Nanobody design against a Thauera head-tail connector protein

The target is a head-tail connector protein from Thauera, or possibly one domain of it. The binding site combines a largely hydrophobic helical surface with the N-terminal segment and a long loop beside it. The binder is a nanobody of 122 residues.

Target sequence: MSPSLTDLKAFLRVTHDDDDALLTRLMGSALREALAWMDDARLPAVPGPAVEVDLPEDVVQGAFLLVQADYDGDPAKREGYRKAACSLLRPYSKVL

Starting nanobody: QVQLVESGGGSVQPGESLRLSCQASGRTGRVPRMAWYRQAPGKQRELVARITSTGGTIYGDSAWGRFTISRDNTRNTVYLQMTSLNVEDTAVYYCNGLFVETDEGFTVYEYWGRGTQVTVSS

A model of the two together, with the target as the first chain:
């Protein structure tokens, strides 16, 4: 699936547009971090032009939690959000 | 639009070295993850090496100790230095990359190069 800014704002319970640029940047960073954790276990589609990756819902949720960790601004909650994100992403990391 | 272009393949003798290059052209955005895969005749495609935007690396079992992946962010290029090549390394080597686009939602695109042939024979 391909999450939208609207989906992210709903997850964060943000109802204004003042932080759209910030949230867009945070979500890009969160996806790049989530993808760095993911293994190559999934075989890709045929070689050729760019193929949109169908992101698992767990990966999207993990990325949202990474955004929440940085956007919330509460250091006491940050580790909890990141730990929850890692738990969602870990099954996509193949050791073998 | 991004294209991944491999180069550096060819025929070599056992024990020799090769350096493969993969350049991301068309767009200069950061590639969060680049990888090399290979596919020998009659075998499934397998991971050779992976490097992340932060420099983390992972090697497949067949590459461990002999191959090195690296990247040059100023040239948007990833390299695979292969040493101590043997006949079992004969395969088509593919470059793979993931790009995150944020312009119209949050989309991940996967790109594959067309592959470069590496042949190790006496």

All structures and outcomes here are computed, and none has been tested in the laboratory. Numbering runs sequentially along each chain and follows no antibody scheme. Mutations are always in the binder. Each candidate is made from and compared with the parent sequence, the best design so far, which changes only when a candidate beats it.

1. How does p.Arg50Glu/p.Val108Leu/p.Tyr109Arg affect affinity for the target? Predicted affinity falls sharply. In the parent, CDR2's Arg50 forms salt bridges with target Asp39 and Asp40, while in CDR3, Val108 rests against target Leu35, Val53 and Leu55, and Tyr109 against Ala50 and Glu52. The candidate cannot be placed reliably, so its contacts are unknown. Glutamate facing the aspartates may be repelled, though the other mutations could also contribute.

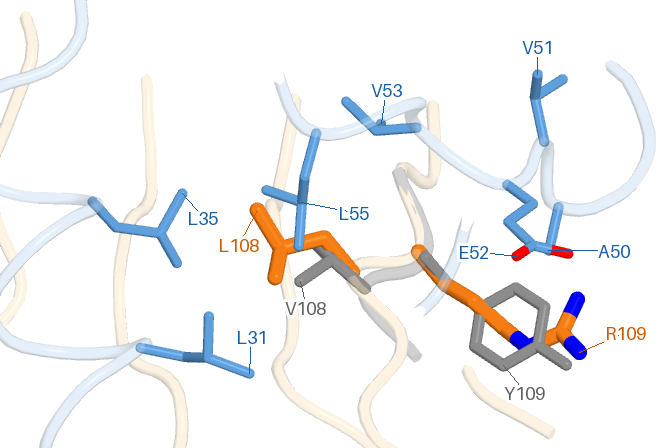
Mutations p.Val108Leu/p.Tyr109Arg near target Leu35, Ala50, Glu52 and Val53, with old side chains gray, new ones orange and target residues blue. Here and below, any dashes link polar atoms that lie close in one sampled model; a bond that most other predictions lack is treated as absent in the text.

2. Is p.Leu98Lys/p.Val100Gln/p.Val108Leu a neutral change for binding? No, it is predicted to be detrimental. The parent's CDR3 covers a helical patch, with Leu98 and Val108 on target Leu35, and Val100 on target Leu31 and Arg32. No dependable binding arrangement emerges for the candidate. Lysine and glutamine are costly to strip of water and probably suit this oily surface poorly.

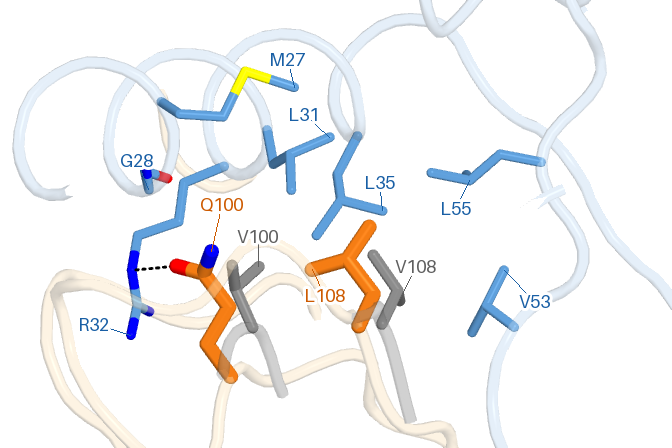
Mutations p.Val100Gln/p.Val108Leu beside target Leu31, Arg32, Leu35 and Val53.

3. What is p.Thr102Tyr/p.Phe106Leu/p.Val108Ala likely to do to binding? It is likely to diminish it greatly. Within the parent's CDR3, Thr102 only grazes the target, but Phe106 nestles among target Pro3, Ser4, Leu5, Thr24 and Met27. The candidate's position is uncertain. Shrinking both Phe106 and Val108 plausibly leaves hydrophobic space unfilled.

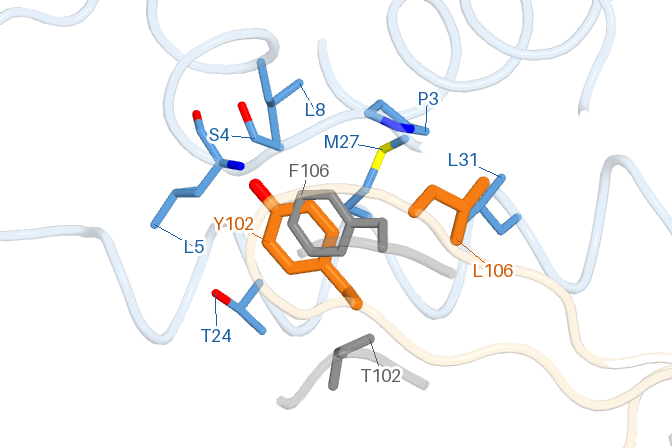
Mutations p.Thr102Tyr/p.Phe106Leu, laid onto the parent's pose, near target Pro3, Leu5, Thr24 and Met27.

4. Does the nanobody bind better with p.Phe106Met/p.Glu110Tyr? No, it is predicted to bind worse. Again the model settles on no trustworthy complex. The parent's Glu110, in CDR3, bonds to target Val51 backbone to backbone, which tyrosine could also do in principle. Exchanging the rigid Phe106 ring for flexible methionine is a plausible cost, although added bulk at 110 may matter too.

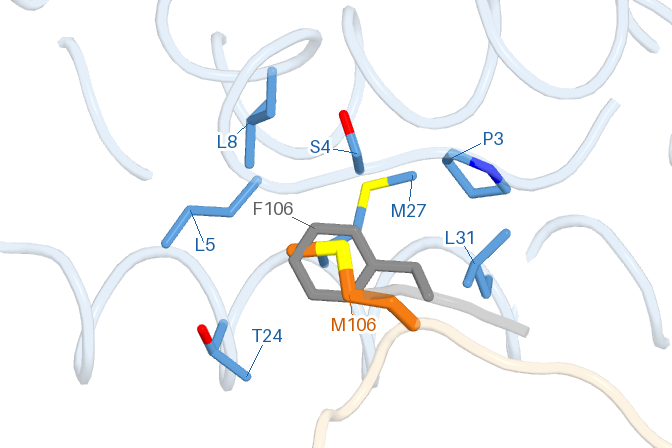
Mutation p.Phe106Met among target Pro3, Leu5, Thr24 and Met27.

5. Would you expect p.Thr52Val/p.Thr107Ile/p.Val108Tyr to destabilise the complex? Yes, it is likely to be strongly destabilised. In the parent, CDR2's Thr52 touches target Ala36, and CDR3's Thr107 hydrogen-bonds to target Ser2. Isoleucine has no hydroxyl for that bond, and tyrosine may be too large for the space Val108 occupies. With no reliable placement for the candidate, these remain inferences.

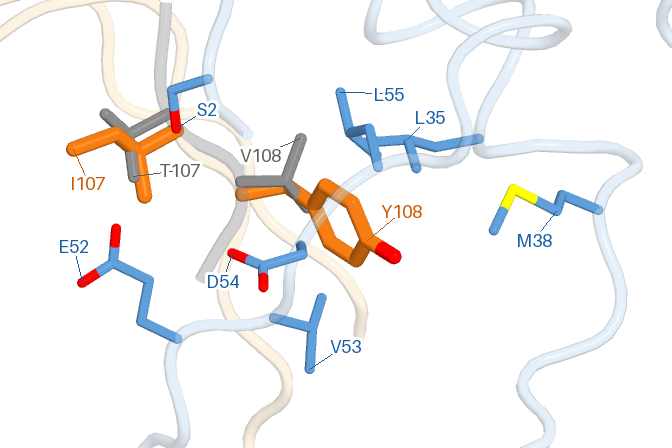
Mutations p.Thr107Ile/p.Val108Tyr near target Ser2, Leu35, Glu52 and Leu55.

6. What effect does p.Leu98Val/p.Phe106Leu/p.Thr107Ile have on affinity? Computed affinity drops steeply, and the binding geometry is unresolved. Valine may fall short of target Leu35, leucine offers the hollow by target Leu5 and Met27 less surface than phenylalanine, and the Thr107 hydroxyl is gone. Keeping side chains hydrophobic is apparently not enough.

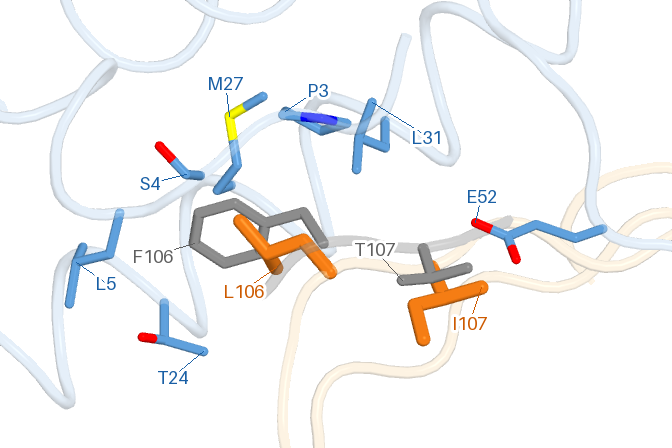
Mutations p.Phe106Leu/p.Thr107Ile beside target Leu5, Met27 and Glu52.

7. Is p.Arg33Tyr/p.Thr52Ser neutral for binding? No, the prediction is that it does harm. CDR1's Arg33 hydrogen-bonds to the backbone of target Met38, whereas Tyr33 merely brushes target Leu35. Serine lacks threonine's methyl group and keeps only faint contact with target Ala36. Binder residues 106 and 107 also lose their hydrogen bonds to target Ser2. Both mutated positions seem to give up contact without gaining any.

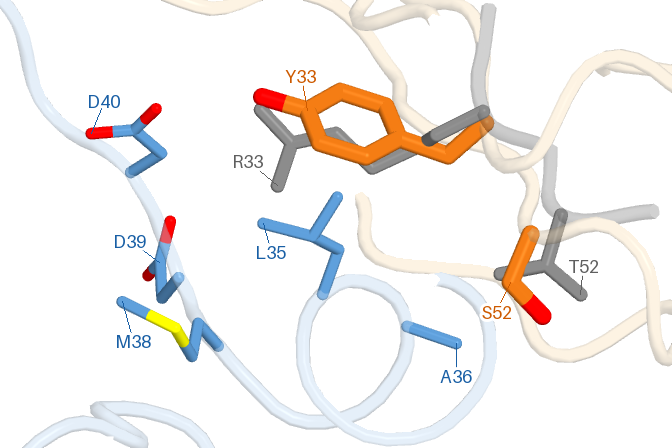
Mutations p.Arg33Tyr/p.Thr52Ser near target Leu35, Ala36 and Met38.

8. What is p.Tyr109Phe/p.Glu110Ser likely to do to binding? It is likely to enhance it, and this candidate becomes the parent sequence. The ring at 109 shifts from target Ala50 and Glu52 to Val51 and Glu52. Ser110 keeps the backbone bond to target Val51 and adds contact with Pro44, while binder Leu98 reaches target Leu43. A closer fit to the loop, with less negative charge near an acidic target, may outweigh losing the links from Arg50 to target Asp39 and from Thr107 to target Ser2. Neither mutation can be credited alone.

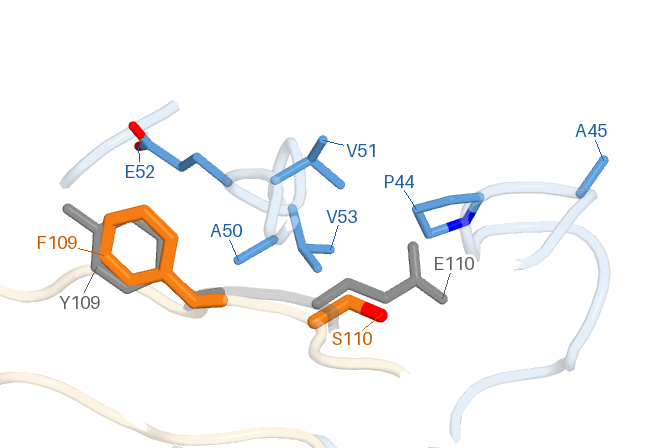
Mutations p.Tyr109Phe/p.Glu110Ser along target Pro44, Ala50, Val51 and Glu52.

9. Does the nanobody bind better with p.Arg50His/p.Phe109Val? No, modelled binding is worse. Histidine, shorter and mostly uncharged, gives up Arg50's salt bridge to target Asp40 and only skims Ala36 and Trp37. Val109 touches target Ala50 instead of Val51 and Glu52, and binder Arg33 loses a hydrogen bond to the target's Leu35 backbone. Shorter reach at either position could be responsible.

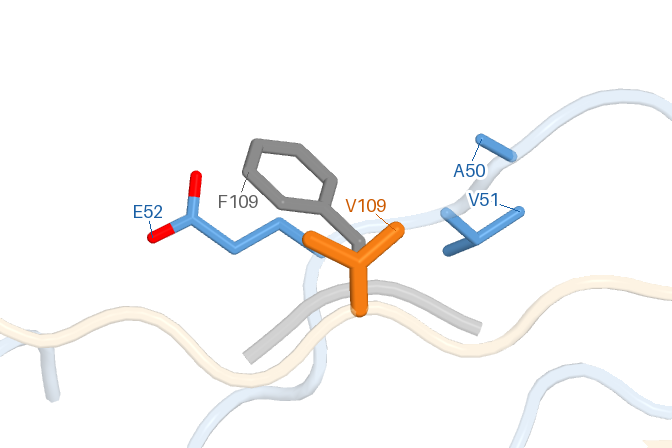
Mutation p.Phe109Val beside target Ala50, Val51 and Glu52.

10. Would you expect p.Arg50Asn/p.Phe106Met to destabilise the complex? Yes, a large loss of stability is predicted. Asn50 forfeits the salt bridge to target Asp40. Met106 still meets target Leu5, Thr24 and Met27, but loses the packing on Pro3 and Ser4 and the backbone bonds to Ser2 and Pro3. The binder's framework residues Arg45 and Tyr94 also lose contacts with the target loop. Small gains in CDR1 apparently cannot offset such widespread loosening.

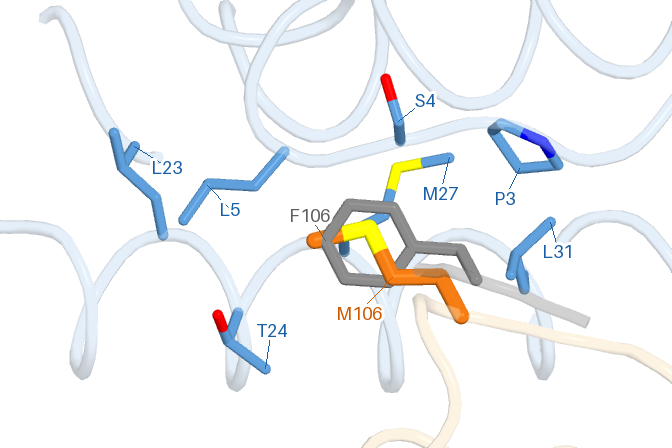
Mutation p.Phe106Met among target Pro3, Ser4, Leu5, Thr24 and Met27.

11. How does p.Pro32Ala/p.Gly105Tyr/p.Thr107Arg affect affinity? Predicted affinity increases, and all three mutations enter the parent sequence. In CDR1, Pro32 has no consistent contact in the outgoing parent, whereas Ala32 sits against target Arg32 and Leu35. In CDR3, Tyr105 lies on target Ser2 and Ser4, where glycine hardly made contact. Arg107 stays against target Glu52, a favorable charge match, though no salt bridge appears. The added packing may explain the gain, despite Phe106 losing its backbone bond to target Ser2.

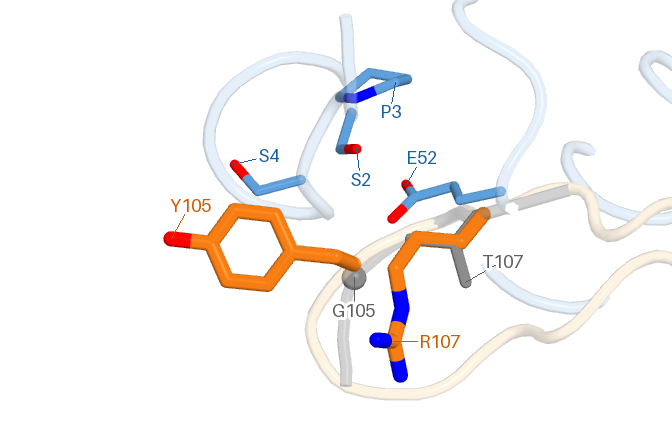
Mutations p.Gly105Tyr/p.Thr107Arg beside target Ser2, Ser4 and Glu52.

12. Is p.Phe109Val/p.Ser110Gly a neutral change? No, it is computed to be detrimental. Valine again leaves target Glu52 for Ala50, and binder Arg33 again loses its bond to target Leu35, although Phe106 gains contact with target Leu8. Gly110 preserves the backbone bond to target Val51 but may make the strand too flexible. Together with candidate 9, this suggests that 109 prefers a ring.

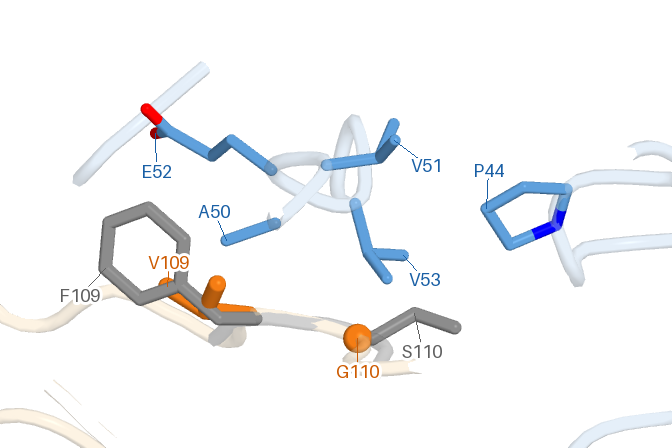
Mutations p.Phe109Val/p.Ser110Gly along target Ala50, Val51 and Glu52.

13. What is p.Val108Leu/p.Ser110Met likely to do to binding? It is likely to weaken it considerably. Leu108 has the same partners as valine, both backbone bonds persist, and Met110 adds contact with target Leu43, so the local contacts do not explain the drop. In the framework, however, Tyr37 stops packing against target Asp40 and Tyr94 against target Pro47. The bulkier pair may be wedging that face away.

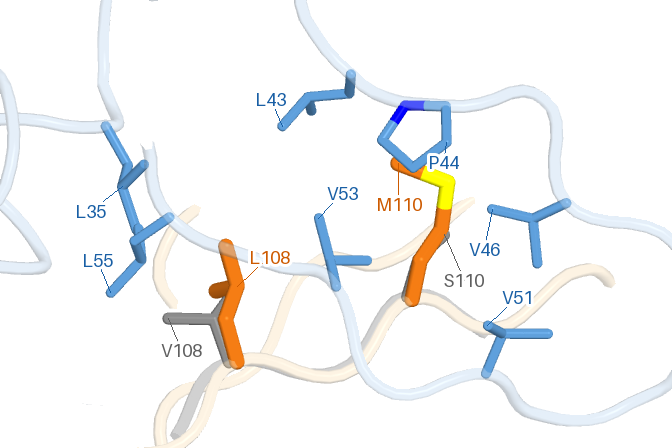
Mutations p.Val108Leu/p.Ser110Met near target Leu35, Leu43, Val53 and Leu55.

14. Does the nanobody bind better with p.Val31Lys/p.Tyr105Ala? No, predicted binding is about the same, and the parent is kept. CDR1 position 31 only grazes target Arg32 with either residue. Ala105 gives up the ring's packing on target Ser2 and Ser4, while binder Ser53 gains a hydrogen bond to the target's Arg32 backbone. Either the ring contributes little or its loss is compensated.

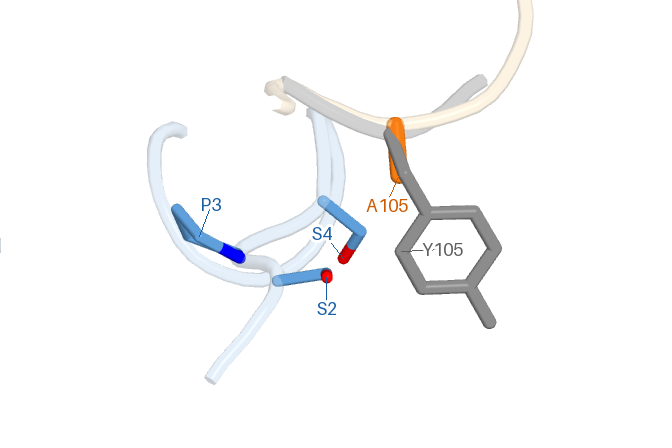
Mutation p.Tyr105Ala beside target Ser2, Pro3 and Ser4.

15. Would you expect p.Val100Ser/p.Tyr105Arg/p.Phe106Pro to destabilise the complex? Yes, severely, according to the model. Ser100 retains only glancing contact with target Leu31 and Arg32, and Arg105 with the target's N-terminus. Pro106 touches target Pro3, Met27 and Leu31 but leaves Ser4, Leu5 and Thr24. Lacking an amide hydrogen, it also cannot donate a backbone bond to Pro3. New contacts by neighbouring CDR3 residues apparently fail to replace the lost hydrophobic packing.

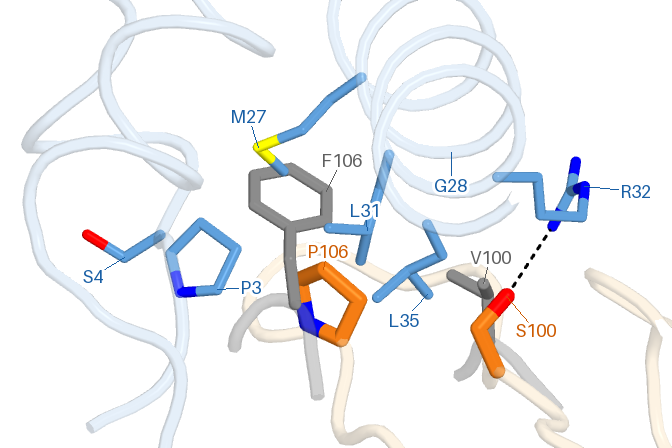
Mutations p.Val100Ser/p.Phe106Pro near target Pro3, Met27, Leu31 and Arg32.

16. What effect does p.Arg33Tyr/p.Phe106Pro have on affinity? Predicted affinity decreases greatly. Arg33 bonds to the backbone of target Leu35 and Met38 and pairs with Asp40, while Tyr33 just skims Leu43. Pro106 shifts toward target Met27, Gly28 and Leu31, and binder Tyr105 moves onto the vacated Leu5. Binder Val108 also loses target Leu55. This rearrangement suggests that Phe106 helps hold CDR3 in place, though the tyrosine may share the cost.

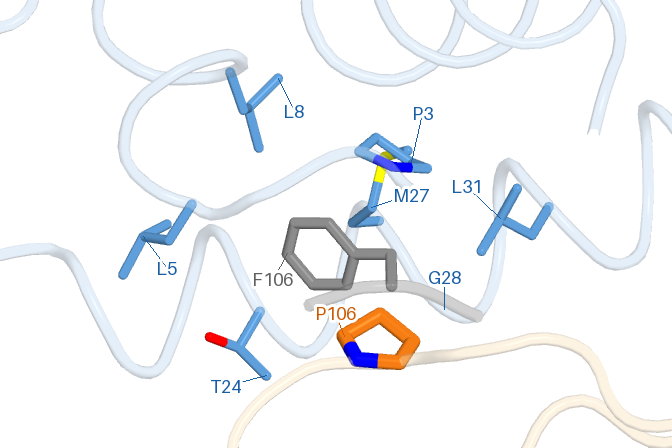
Mutation p.Phe106Pro among target Pro3, Leu5, Met27, Gly28 and Leu31.

17. Is p.Arg30Glu/p.Phe106Met neutral for binding? No, it is expected to hurt. In CDR1, Glu30 turns a marginal contact between like charges into a salt bridge with target Arg32. Met106 keeps the backbone bond to target Pro3 but trades Ser4, Leu5 and Thr24 for Leu31 and Phe64. Losing the ring probably costs more than an exposed salt bridge returns.

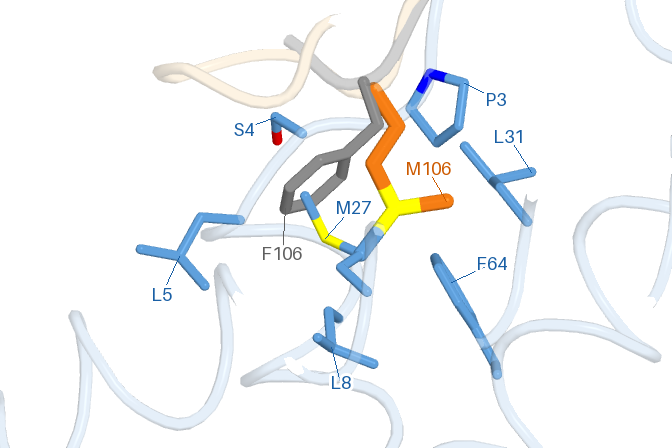
Mutation p.Phe106Met among target Pro3, Leu5, Met27, Leu31 and Phe64.

18. What is p.Val31Pro/p.Arg33Tyr likely to do to binding? It is likely to improve it, and the candidate becomes the parent sequence. Pro31, like valine, scarcely meets target Arg32. Tyr33 gives up arginine's polar bonds but settles against target Ala36 and Leu43. Binder Ile58 gains contact with target Lys94, while Arg50 loses its salt bridge to target Asp40. Tyr33 makes only slight contact in candidates 7 and 16, so its value seems to depend on context. Proline may shape CDR1 to seat the ring, but neither mutation is tested alone.

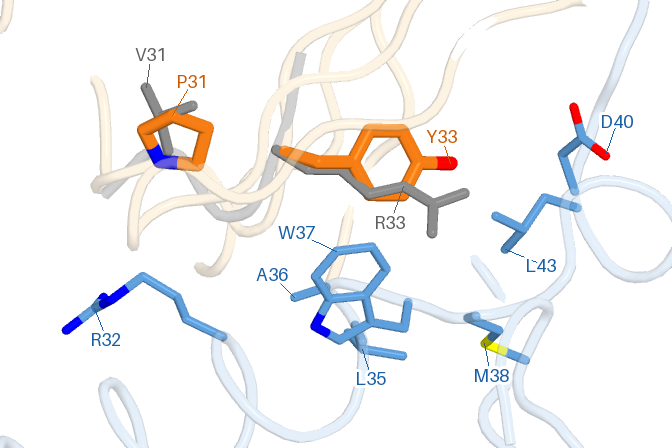
Mutations p.Val31Pro/p.Arg33Tyr near target Arg32, Ala36, Asp40 and Leu43.

The best design overall is candidate 18, which carries p.Val31Pro/p.Pro32Ala/p.Arg33Tyr/p.Gly105Tyr/p.Thr107Arg/p.Tyr109Phe/p.Glu110Ser. It is predicted to bind far better than the starting nanobody, and its interface is modelled with confidence.

Final nanobody: QVQLVESGGGSVQPGESLRLSCQASGRTGRPAYMAWYRQAPGKQRELVARITSTGGTIYGDSAWGRFTISRDNTRNTVYLQMTSLNVEDTAVYYCNGLFVETDEYFRVFSYWGRGTQVTVSS

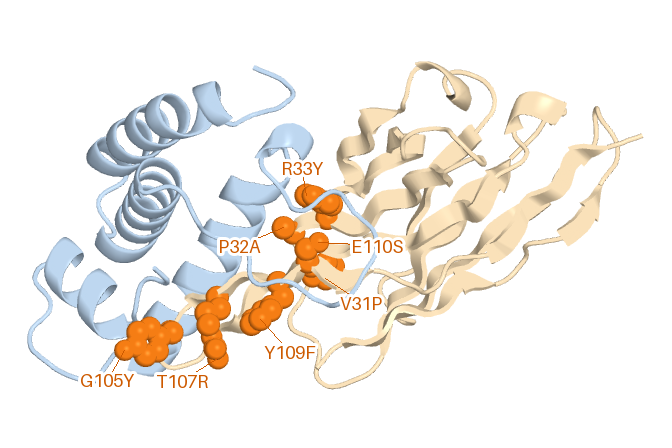
The whole final complex, with the target pale blue, the binder pale orange and side chains that differ from the start as orange spheres.

For this target, the predictions favor a CDR3 that fits the hydrophobic surface closely. Binder Phe106 fills the hollow by target Pro3, Leu5, Thr24 and Met27, and Val108 fits among target Leu35, Val53 and Leu55. Every candidate replacing either does worse, though always alongside other mutations. Leu98 and Val100 supply nonpolar cover for target Leu31, Leu35 and Leu43. The backbone at 108 and 110 pairs with target Val53 and Val51, with a ring favored at 109 and serine at 110.

Around this core, the predictions favor alanine at binder position 32, tyrosine at 33 when accompanied by Pro31, and arginine at 107 beside target Glu52. Arg50 is best kept, since even without its salt bridges it reaches the backbone of target Ala36 and Met38. Position 105 appears more tolerant. The predictions argue against polar residues on the helical patch, smaller or flexible substitutes for Phe106, resizing Val108, and added bulk at 110 that may push the framework off the target's loop.